Antibody Fv variants against a Martelella Tat pathway signal sequence domain protein

Target sequence: MRQVIAVATAVNLLAGTAFAEVETTAKTVVQAKAVIALELNAAATTEKGCKLTFVVENGLTTPITSLKAEVALFNADGVVDRMTMLDFLDLPVGKRRVRQFELPGAPCESLSGLLLNDVKVCEGGGDQCAALIETRSKASIGFDG

Starting Fv sequence: VH: EVQLQESGAELMKPGASVKISCKATGYTFTSRWIEWIKQRPGHSLEWIGEISSSGSRIYYNEKVKGKVTFTADASSNTAYMQLSSLTSEDSAVYYCARDYKRNFYWGQGTTLTVSS VL: DIELTQSPATLSVTPGDSVSLSCRASQSISNYLHWYQQKSHESPRLLIKYASQLASGIPSRFSGSGSGTDFTLSINSVETEDFGVYFCQQFEDIPFTFGGGTKLDIK

Predicted structure:
């Protein structure tokens, strides 16, 4: 029997929740190896729970037409609180995307970290897609992968 | 516990190159970054750039473009910064810092002296 | 580049005084600002993270406030071990930048 983990729904709450165009001339970036960059950019407590903002960039030479990943959430004591499926949608080559997810229930302050537990779907990333994902956090909540 | 061990002090002549190492222990290899920071005597701190622990992604401060090269050896958890074409303006303490969720853990610093 | 302007440059105080140090950013950096203390010949010591969160092991006489462009480090009842230079650092965007520092002299 296969257990299906509840999928966190990306809520498109604002103009620009579609793939936002990123200024391409601002910074010198050197990419020594092609990776899919997954950054937890912000975490903000809302009335409904915790809104997580990710900035995602496809550094591969092929487009990713679908990326879905299982993420484990750890509470303030470092214990697994829950697991959720995050749908990052498509990632065109070399483009940055902003994806937001509202996690109902507890405020962001109750979370200590996220773990990229599994990559369930990676269309266009090949058999080794999970190994090509590099996680990072700008927020006070960690993001390991 | 996280520990960052930088290579020892260097006395160099103008025009030479030097490679400073930063060995990290006590943390998860992936999802971490090494920051490099310069501090000249009597001056504030200046961010040089950063490299992911895997070596896959590198950002340089535009002001040091062409002066520095970052590398990382994931198998030894060691990051390197090479400075080329040394001048007296390169005399400084160079810190490495592990960056996880923007929380910097600083090494002890490497003093570089460039004298003619 | 996001410029951080610290004031005053130097502050001389008597132990027991309470002080406030200012850091102003050239554009909004939300709460993405750290405060550091640096003593002679030492690496920087993190005091305050994310503008207002006290770092582990830092005495409660230190506190931070502000968001956006104006930030304050407060030291309630300065002690003699507090002398040194204090830096703010933004991490909203690269290049990460530091303020010029405030030197705290103890009389």
């Amino acid at each position: 029997m296969r257990q299906v983990i509840a999928v966190a729904t990306a809520v498109n709450l604002l103009a620009g929740t579609a793939f936002a165009e990123v200024e391409t001339t601002a910074k010198t970036v050197v990419q020594a190896k092609a990776v899919i960059a997954l950054e937890l950019n912000a975490a903000a407590t809302t009335e409904k729970g915790c809104k997580l903002t990710f900035v995602v960039e496809n550094g591969l030479t092929t487009p990713i037409t679908s990326l879905k990943a299982e993420v484990a959430l750890f509470n303030a004591d470092g214990v697994v609180d829950r697991m959720t499926m995050l749908d990052f949608l498509d990632l065109p080559v070399g483009k940055r995307r902003v994806r937001q997810f509202e996690l109902p229930g507890a405020p962001c302050e109750s979370l200590s970290g996220l773990l990229l537990n599994d990559v369930k779907v990676c269309e266009g990333g090949g058999d080794q897609c999970a190994a090509l994902i590099e996680t990072r956090s700008k927020a006070s909540i960690g993001f390991d992968g | 516990e996280v520990q960052l061990q930088e290579s020892g002090a260097e006395l160099m002549k103008p025009g030479a190159s030097v490679k400073i190492s930063c060995k990290a222990t006590g943390y998860t290899f992936t999802s971490r970054w090494i920051e490099w920071i310069k501090q000249r005597p009597g001056h504030s701190l200046e961010w040089i750039g950063e490299i992911s622990s895997s070596g896959s992604r590198i950002y340089y401060n535009e002001k040091v473009k062409g002066k520095v090269t970052f590398t990382a050896d994931a198998s030894s958890n060691t990051a390197y910064m090479q400075l080329s074409s040394l001048t007296s303006e390169d005399s400084a303490v160079y810190y490495c810092a592990r960056d996880y969720k923007r929380n910097f853990y600083w090494g002890q610093g490497t003093t570089l002296t460039v004298s003619s | 580049d996001i410029e951080l302007t610290q004031s005053p440059a130097t502050l001389s105080v008597t132990p027991g005084d309470s002080v406030s140090l200012s850091c102003r950013a050239s554009q909004s950096i939300s709460n993405y600002l750290h405060w550091y203390q640096q003593k002679s010949h030492e690496s920087p010591r993190l005091l305050i993270k994310y503008a207002s969160q006290l770092a582990s092991g830092i005495p409660s006489r230190f506190s931070g406030s502000g968001s956006g462009t104006d930030f304050t480090l407060s030291i309630n009842s300065v002690e003699t071990e507090d002398f040194g230079v204090y830096f703010c650092q933004q991490f909203e965007d690269i290049p990460f930048t530091f303020g010029g520092g405030t030197k705290l002299d103890i009389k």

The target was a Tat pathway signal sequence domain protein from Martelella, possibly a single domain of it. The site consisted mainly of strands and loops along target residues Lys27 to Val35 and Ala131 to Gly145. Numbering ran sequentially along each chain. All structures and binding outcomes here came from computation, and none was measured.

At the start, heavy-chain Glu35, Glu50 and Asp99 formed salt bridges with target Arg136, and heavy-chain Trp33 lay against it. Heavy-chain Ser52, Ser54 and Ser56 hydrogen-bonded to target Glu134. Each variant was made from, and compared with, the parent sequence, meaning the best design up to that point.

Heavy-chain E50Q and R102K with light-chain Y32F greatly weakened predicted binding. In the parent sequence, heavy-chain Glu50 and Arg102 had formed salt bridges with target Arg136 and Glu39, respectively, and light-chain Tyr32 had hydrogen-bonded to the backbone of target Asn41. The variant could not be placed reliably, so its contacts were unknown. Removing a negative charge beside target Arg136 was one plausible cause.

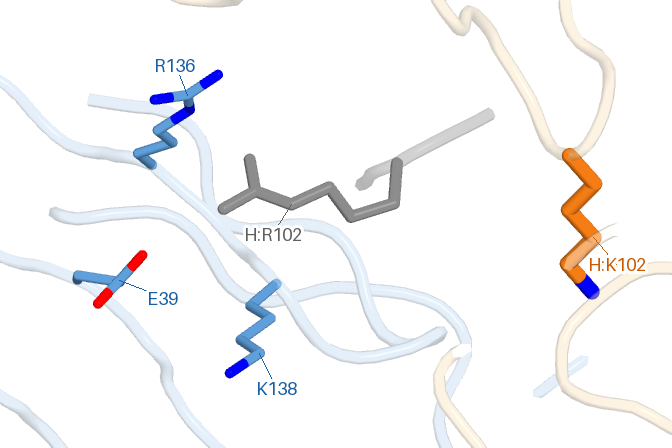
Heavy-chain R102K is overlaid on the parent pose near target Glu39, Arg136 and Lys138, with the old side chain gray, the new one orange and target residues blue. Throughout, dashed lines are the polar contacts of just the one model drawn; the text goes by what most predictions agree on, which may be fewer bonds.

Heavy-chain D99Q with light-chain Y50F made the modelled binder stick less tightly. Heavy-chain Gln99 only grazed target Arg136 and Ser137, giving up the aspartate's salt bridge. Light-chain Phe50 still rested on target Ser140 but, lacking a hydroxyl, lost the hydrogen bonds to the backbone of target Lys138 and Ala139. Either loss could have been responsible.

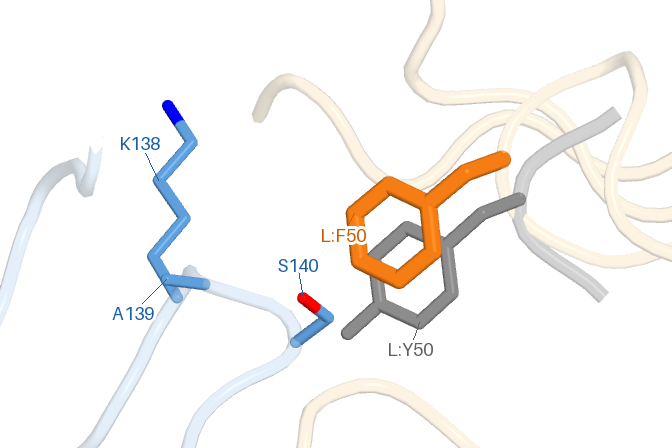
Light-chain Y50F is shown with target Lys138, Ala139 and Ser140.

With heavy-chain Y100Q and light-chain Y50F, predicted engagement faded sharply. Heavy-chain Tyr100 had covered target Gly142 and Asp144 and hydrogen-bonded to the latter, whereas glutamine found no lasting contact. The pose shifted, with light-chain Phe50 against target Ala139 and Ser140. Since the previous variant shared Y50F and suffered less, the heavy-chain aromatic ring probably mattered.

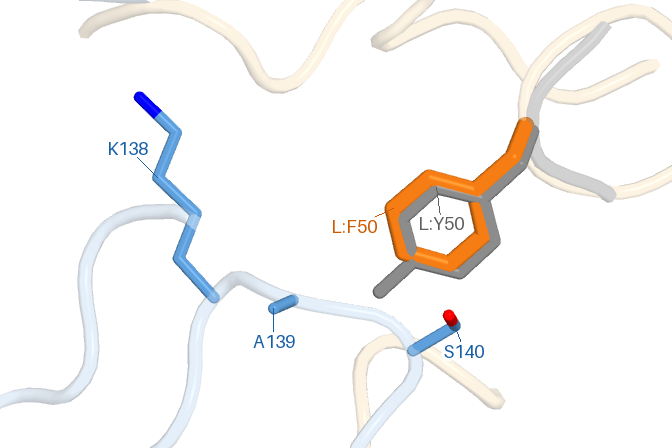
Light-chain Y50F is shown near target Lys138, Ala139 and Ser140, with the parent overlaid on the variant's pose.

Heavy-chain R32N and S56R with light-chain F91M produced tighter predicted binding than the parent sequence. Heavy-chain Arg56 replaced serine's hydrogen bond to target Glu134 with a salt bridge, and also reached target Val35 and the backbone of Ala131. Heavy-chain Asn32 lost arginine's salt bridge to target Asp144, and light-chain Met91 lost a faint contact with target Lys138. The pose shifted, moving the backbone pairing of heavy-chain Ile58 from target Val30 to Gln31. The new arginine's reach may have helped, though no swap was isolated. All three were carried forward.

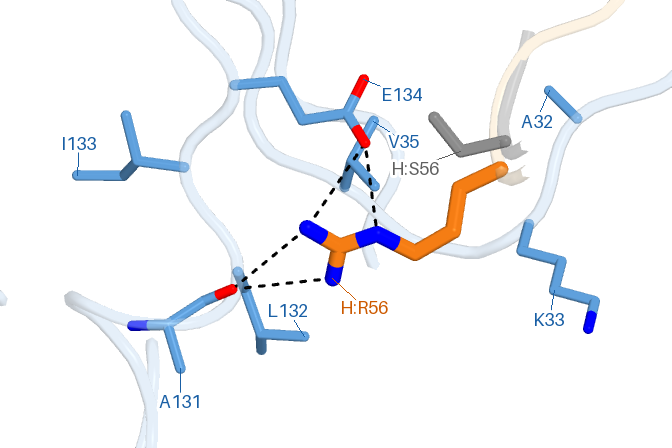
Heavy-chain S56R is shown with target Lys33, Val35, Ala131 and Glu134.

Heavy-chain S31D and S54Y left predicted binding essentially unchanged. Heavy-chain Asp31 hydrogen-bonded to target Thr135, which serine had only brushed, while heavy-chain Tyr54 lost serine's bond to target Glu134. Gain and loss may have cancelled, and neither swap was kept.

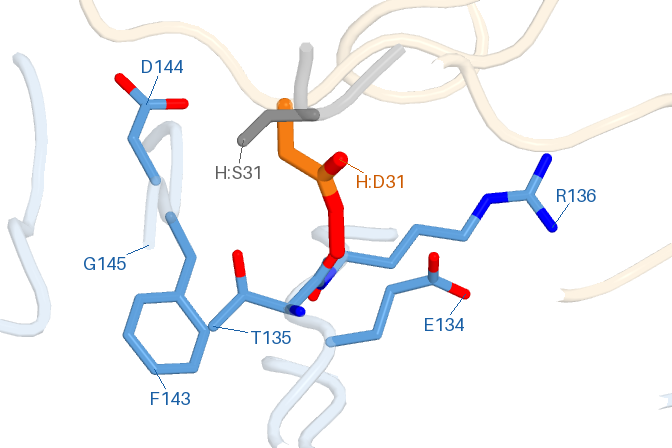
Heavy-chain S31D is shown with target Thr135, Asp144 and Gly145.

Heavy-chain S54G with light-chain I94M made the binder hold less tightly in the prediction. Glycine could not supply serine's hydrogen bond to target Glu134, and methionine sat against target Thr28 as isoleucine had. The previous variant had lost the same bond at no net cost, so the contacts did not clearly explain this decline.

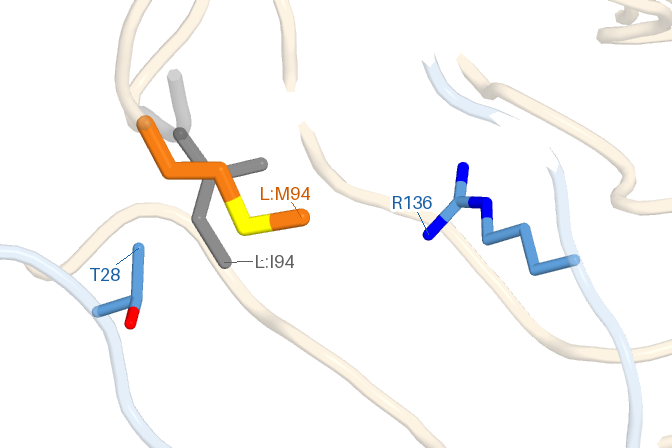
Light-chain I94M is shown with target Thr28 and Arg136.

With heavy-chain E50T, D99Y and R102I, computed engagement fell steeply, and no dependable pose emerged. The swaps removed two acidic partners of target Arg136, along with the arginine that had leaned on target Lys138. Leaving target Arg136 with less countercharge was a likely problem.

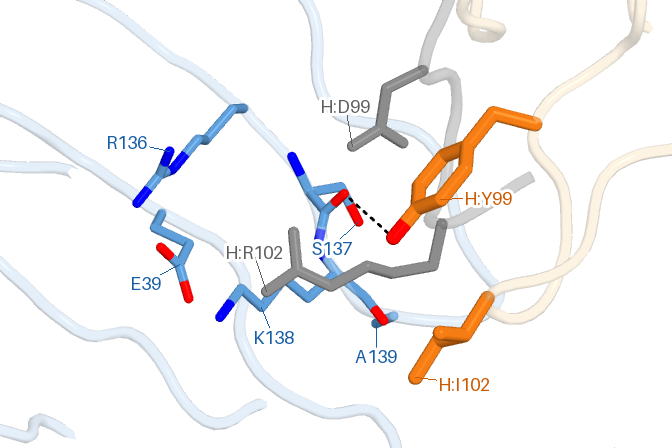
Heavy-chain R102I and D99Y are shown with target Glu39, Arg136 and Lys138.

Heavy-chain S31N, S54L and K101G produced tighter modelled binding than the parent sequence. Heavy-chain Asn31 turned a marginal position into one that hydrogen-bonded to the backbone of target Ile133 and met Gly145. Heavy-chain Leu54 traded a hydrogen bond to target Glu134 for packing against it. Heavy-chain Gly101 only skimmed the stretch around target Ser140 that lysine had gripped. As the pose shifted, heavy-chain Trp33 gained a bond to the backbone of target Thr135, while heavy-chain Arg56 lost its salt bridge. A better overall fit may have outweighed the losses. All three swaps were carried forward.

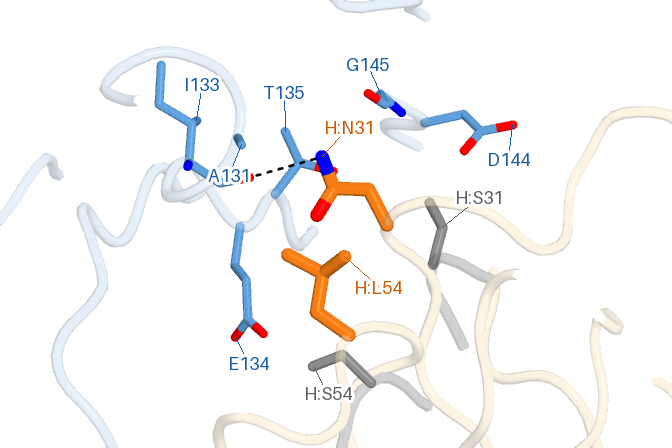
Heavy-chain S31N and S54L are shown with target Ile133, Glu134, Thr135 and Gly145.

Heavy-chain R102K with light-chain I29V strengthened predicted binding. Lysine kept arginine's packing against target Lys138 without crowding its positive charge against that residue or target Arg136, which probably eased repulsion. Light-chain position 29 made no stable contact before or after, though an indirect effect remained possible. Heavy-chain Asn31 also gained contacts with target Thr135 and Asp144. Both swaps were kept, and the result suggested that R102K alone had not undone the first variant.

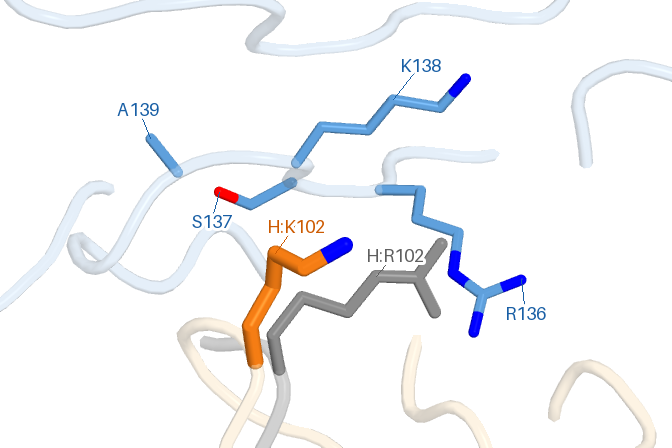
Heavy-chain R102K is shown with target Arg136, Ser137, Lys138 and Ala139.

Heavy-chain W33M and S52F with light-chain Y50M made the modelled binder stick far less tightly. Heavy-chain Trp33 had contacted target Thr135 and Arg136, heavy-chain Ser52 had bonded to target Glu134, and light-chain Tyr50 had rested on target Ser140. The new pose was too uncertain to read. Flexible methionines may have been poor substitutes for flat rings, or phenylalanine too bulky for the serine's place.

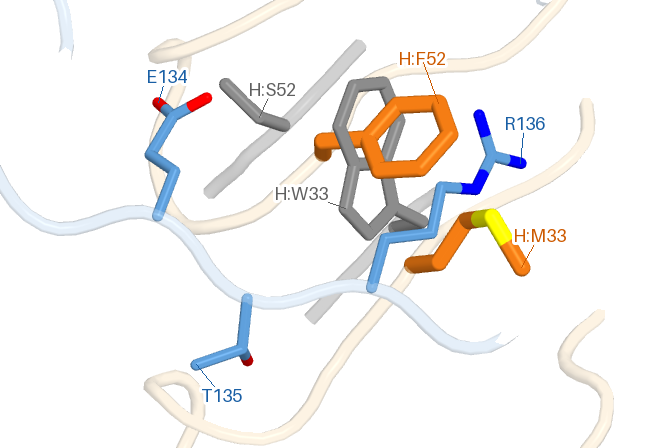
Heavy-chain S52F and W33M are overlaid on the parent pose near target Glu134, Thr135 and Arg136.

With heavy-chain T30M, R56F and G101L, expected engagement dropped greatly, leaving no trustworthy pose. Heavy-chain Thr30 had paired backbones with target Gly145. Heavy-chain Arg56 had lain along target Lys33, Val35 and Leu132 and bonded to the backbone of Ala34. Phenylalanine's side chain could donate no such bond, and leucine may have crowded the target near Ser140, where glycine had needed little room.

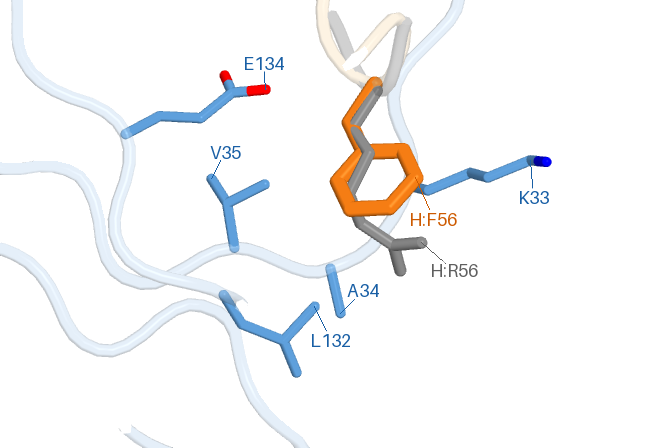
Heavy-chain R56F is overlaid on the parent pose near target Lys33, Ala34, Val35 and Leu132.

Heavy-chain S52R with light-chain Y32K and I94F produced much looser predicted binding than the parent sequence. The original residues had, respectively, hydrogen-bonded to target Glu134, hydrogen-bonded to the backbone of target Lys138 and pressed against target Thr28. The new contacts could not be assigned. Arginine may have been too large despite its complementary charge, and the added lysine may have repelled target Lys138.

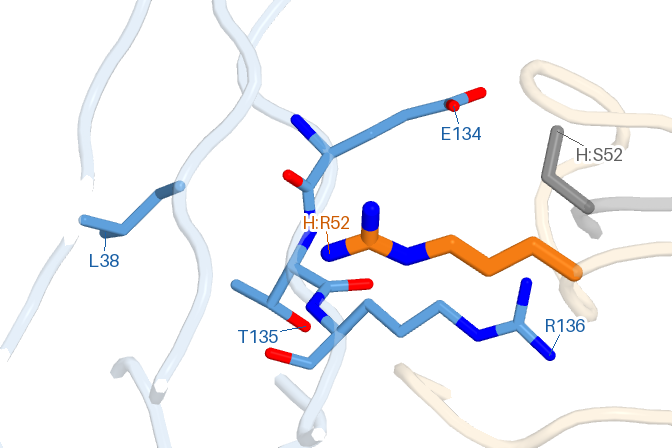
Heavy-chain S52R is overlaid on the parent pose near target Leu38, Glu134, Thr135 and Arg136.

Heavy-chain Y59W with light-chain Y50W severely weakened computed binding. The tyrosines had packed against target Val30 and Ser140, respectively, and the variant had no reliable placement. Both replacements were aromatic, so ring size or a missing hydroxyl presumably mattered at one or both positions.

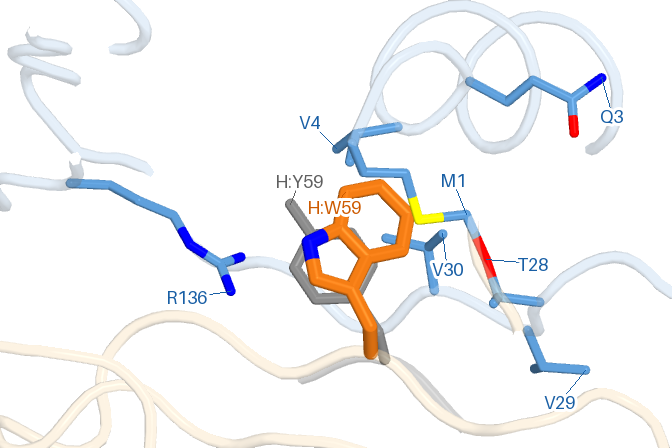
Heavy-chain Y59W is overlaid on the parent pose near target Thr28, Val29, Val30 and Arg136.

Heavy-chain S52R and I58L with light-chain Y32I made the binder adhere far less tightly in the model, again without a credible pose. Heavy-chain Ile58 had paired with target Gln31 through its backbone, which leucine could in principle preserve. The likelier causes were the loss of the small serine at target Glu134 or of the tyrosine at target Lys138, but these were not separated.

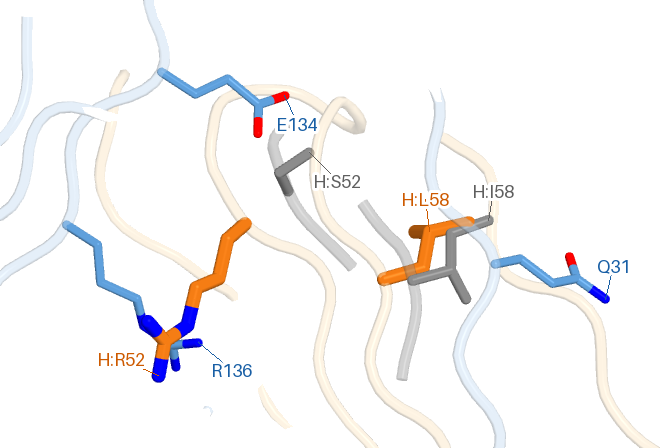
Heavy-chain I58L and S52R are overlaid on the parent pose near target Gln31, Glu134 and Arg136.

The best design overall carried heavy-chain S31N, R32N, S54L, S56R, K101G and R102K with light-chain I29V and F91M. Its interface was modelled with confidence, and it was predicted to bind far better than the starting Fv.

Final Fv sequence: VH: EVQLQESGAELMKPGASVKISCKATGYTFTNNWIEWIKQRPGHSLEWIGEISSLGRRIYYNEKVKGKVTFTADASSNTAYMQLSSLTSEDSAVYYCARDYGKNFYWGQGTTLTVSS VL: DIELTQSPATLSVTPGDSVSLSCRASQSVSNYLHWYQQKSHESPRLLIKYASQLASGIPSRFSGSGSGTDFTLSINSVETEDFGVYFCQQMEDIPFTFGGGTKLDIK

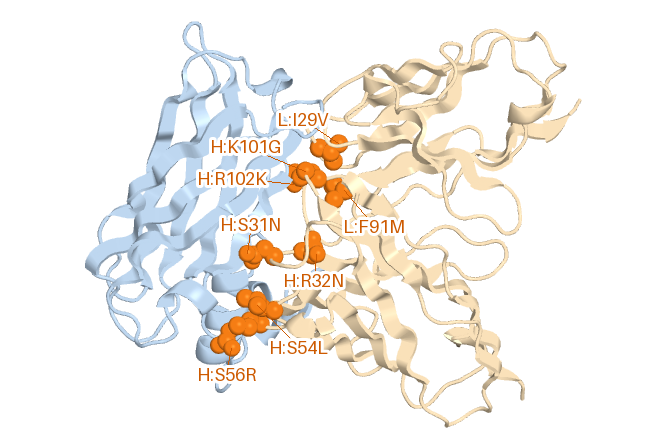
The final complex is shown with the target pale blue, the binder pale orange and side chains that differ from the start as orange spheres.

The predictions favored an acidic cradle for target Arg136, built from heavy-chain Glu35, Glu50 and Asp99 beside Trp33, with lysine at heavy-chain position 102 against target Lys138. Around target Glu134 they favored a small hydrogen-bonding residue at heavy-chain position 52, accompanied by heavy-chain Leu54 for packing and Arg57 for a salt bridge. Heavy-chain Ile58, Tyr60 and Glu62 paired backbones with the target from Lys27 to Gln31, and the long, polar heavy-chain Arg56 extended that contact. Near the target's C-terminus, the preferred set was heavy-chain Asn31, Tyr100 and Gly101 with light-chain Tyr32 and Tyr50.

The predictions disfavored neutralizing the cradle, putting bulky residues at heavy-chain position 52, and replacing the contacting aromatics, even with other rings. Because every variant combined swaps, these preferences were better supported as groups than as single positions.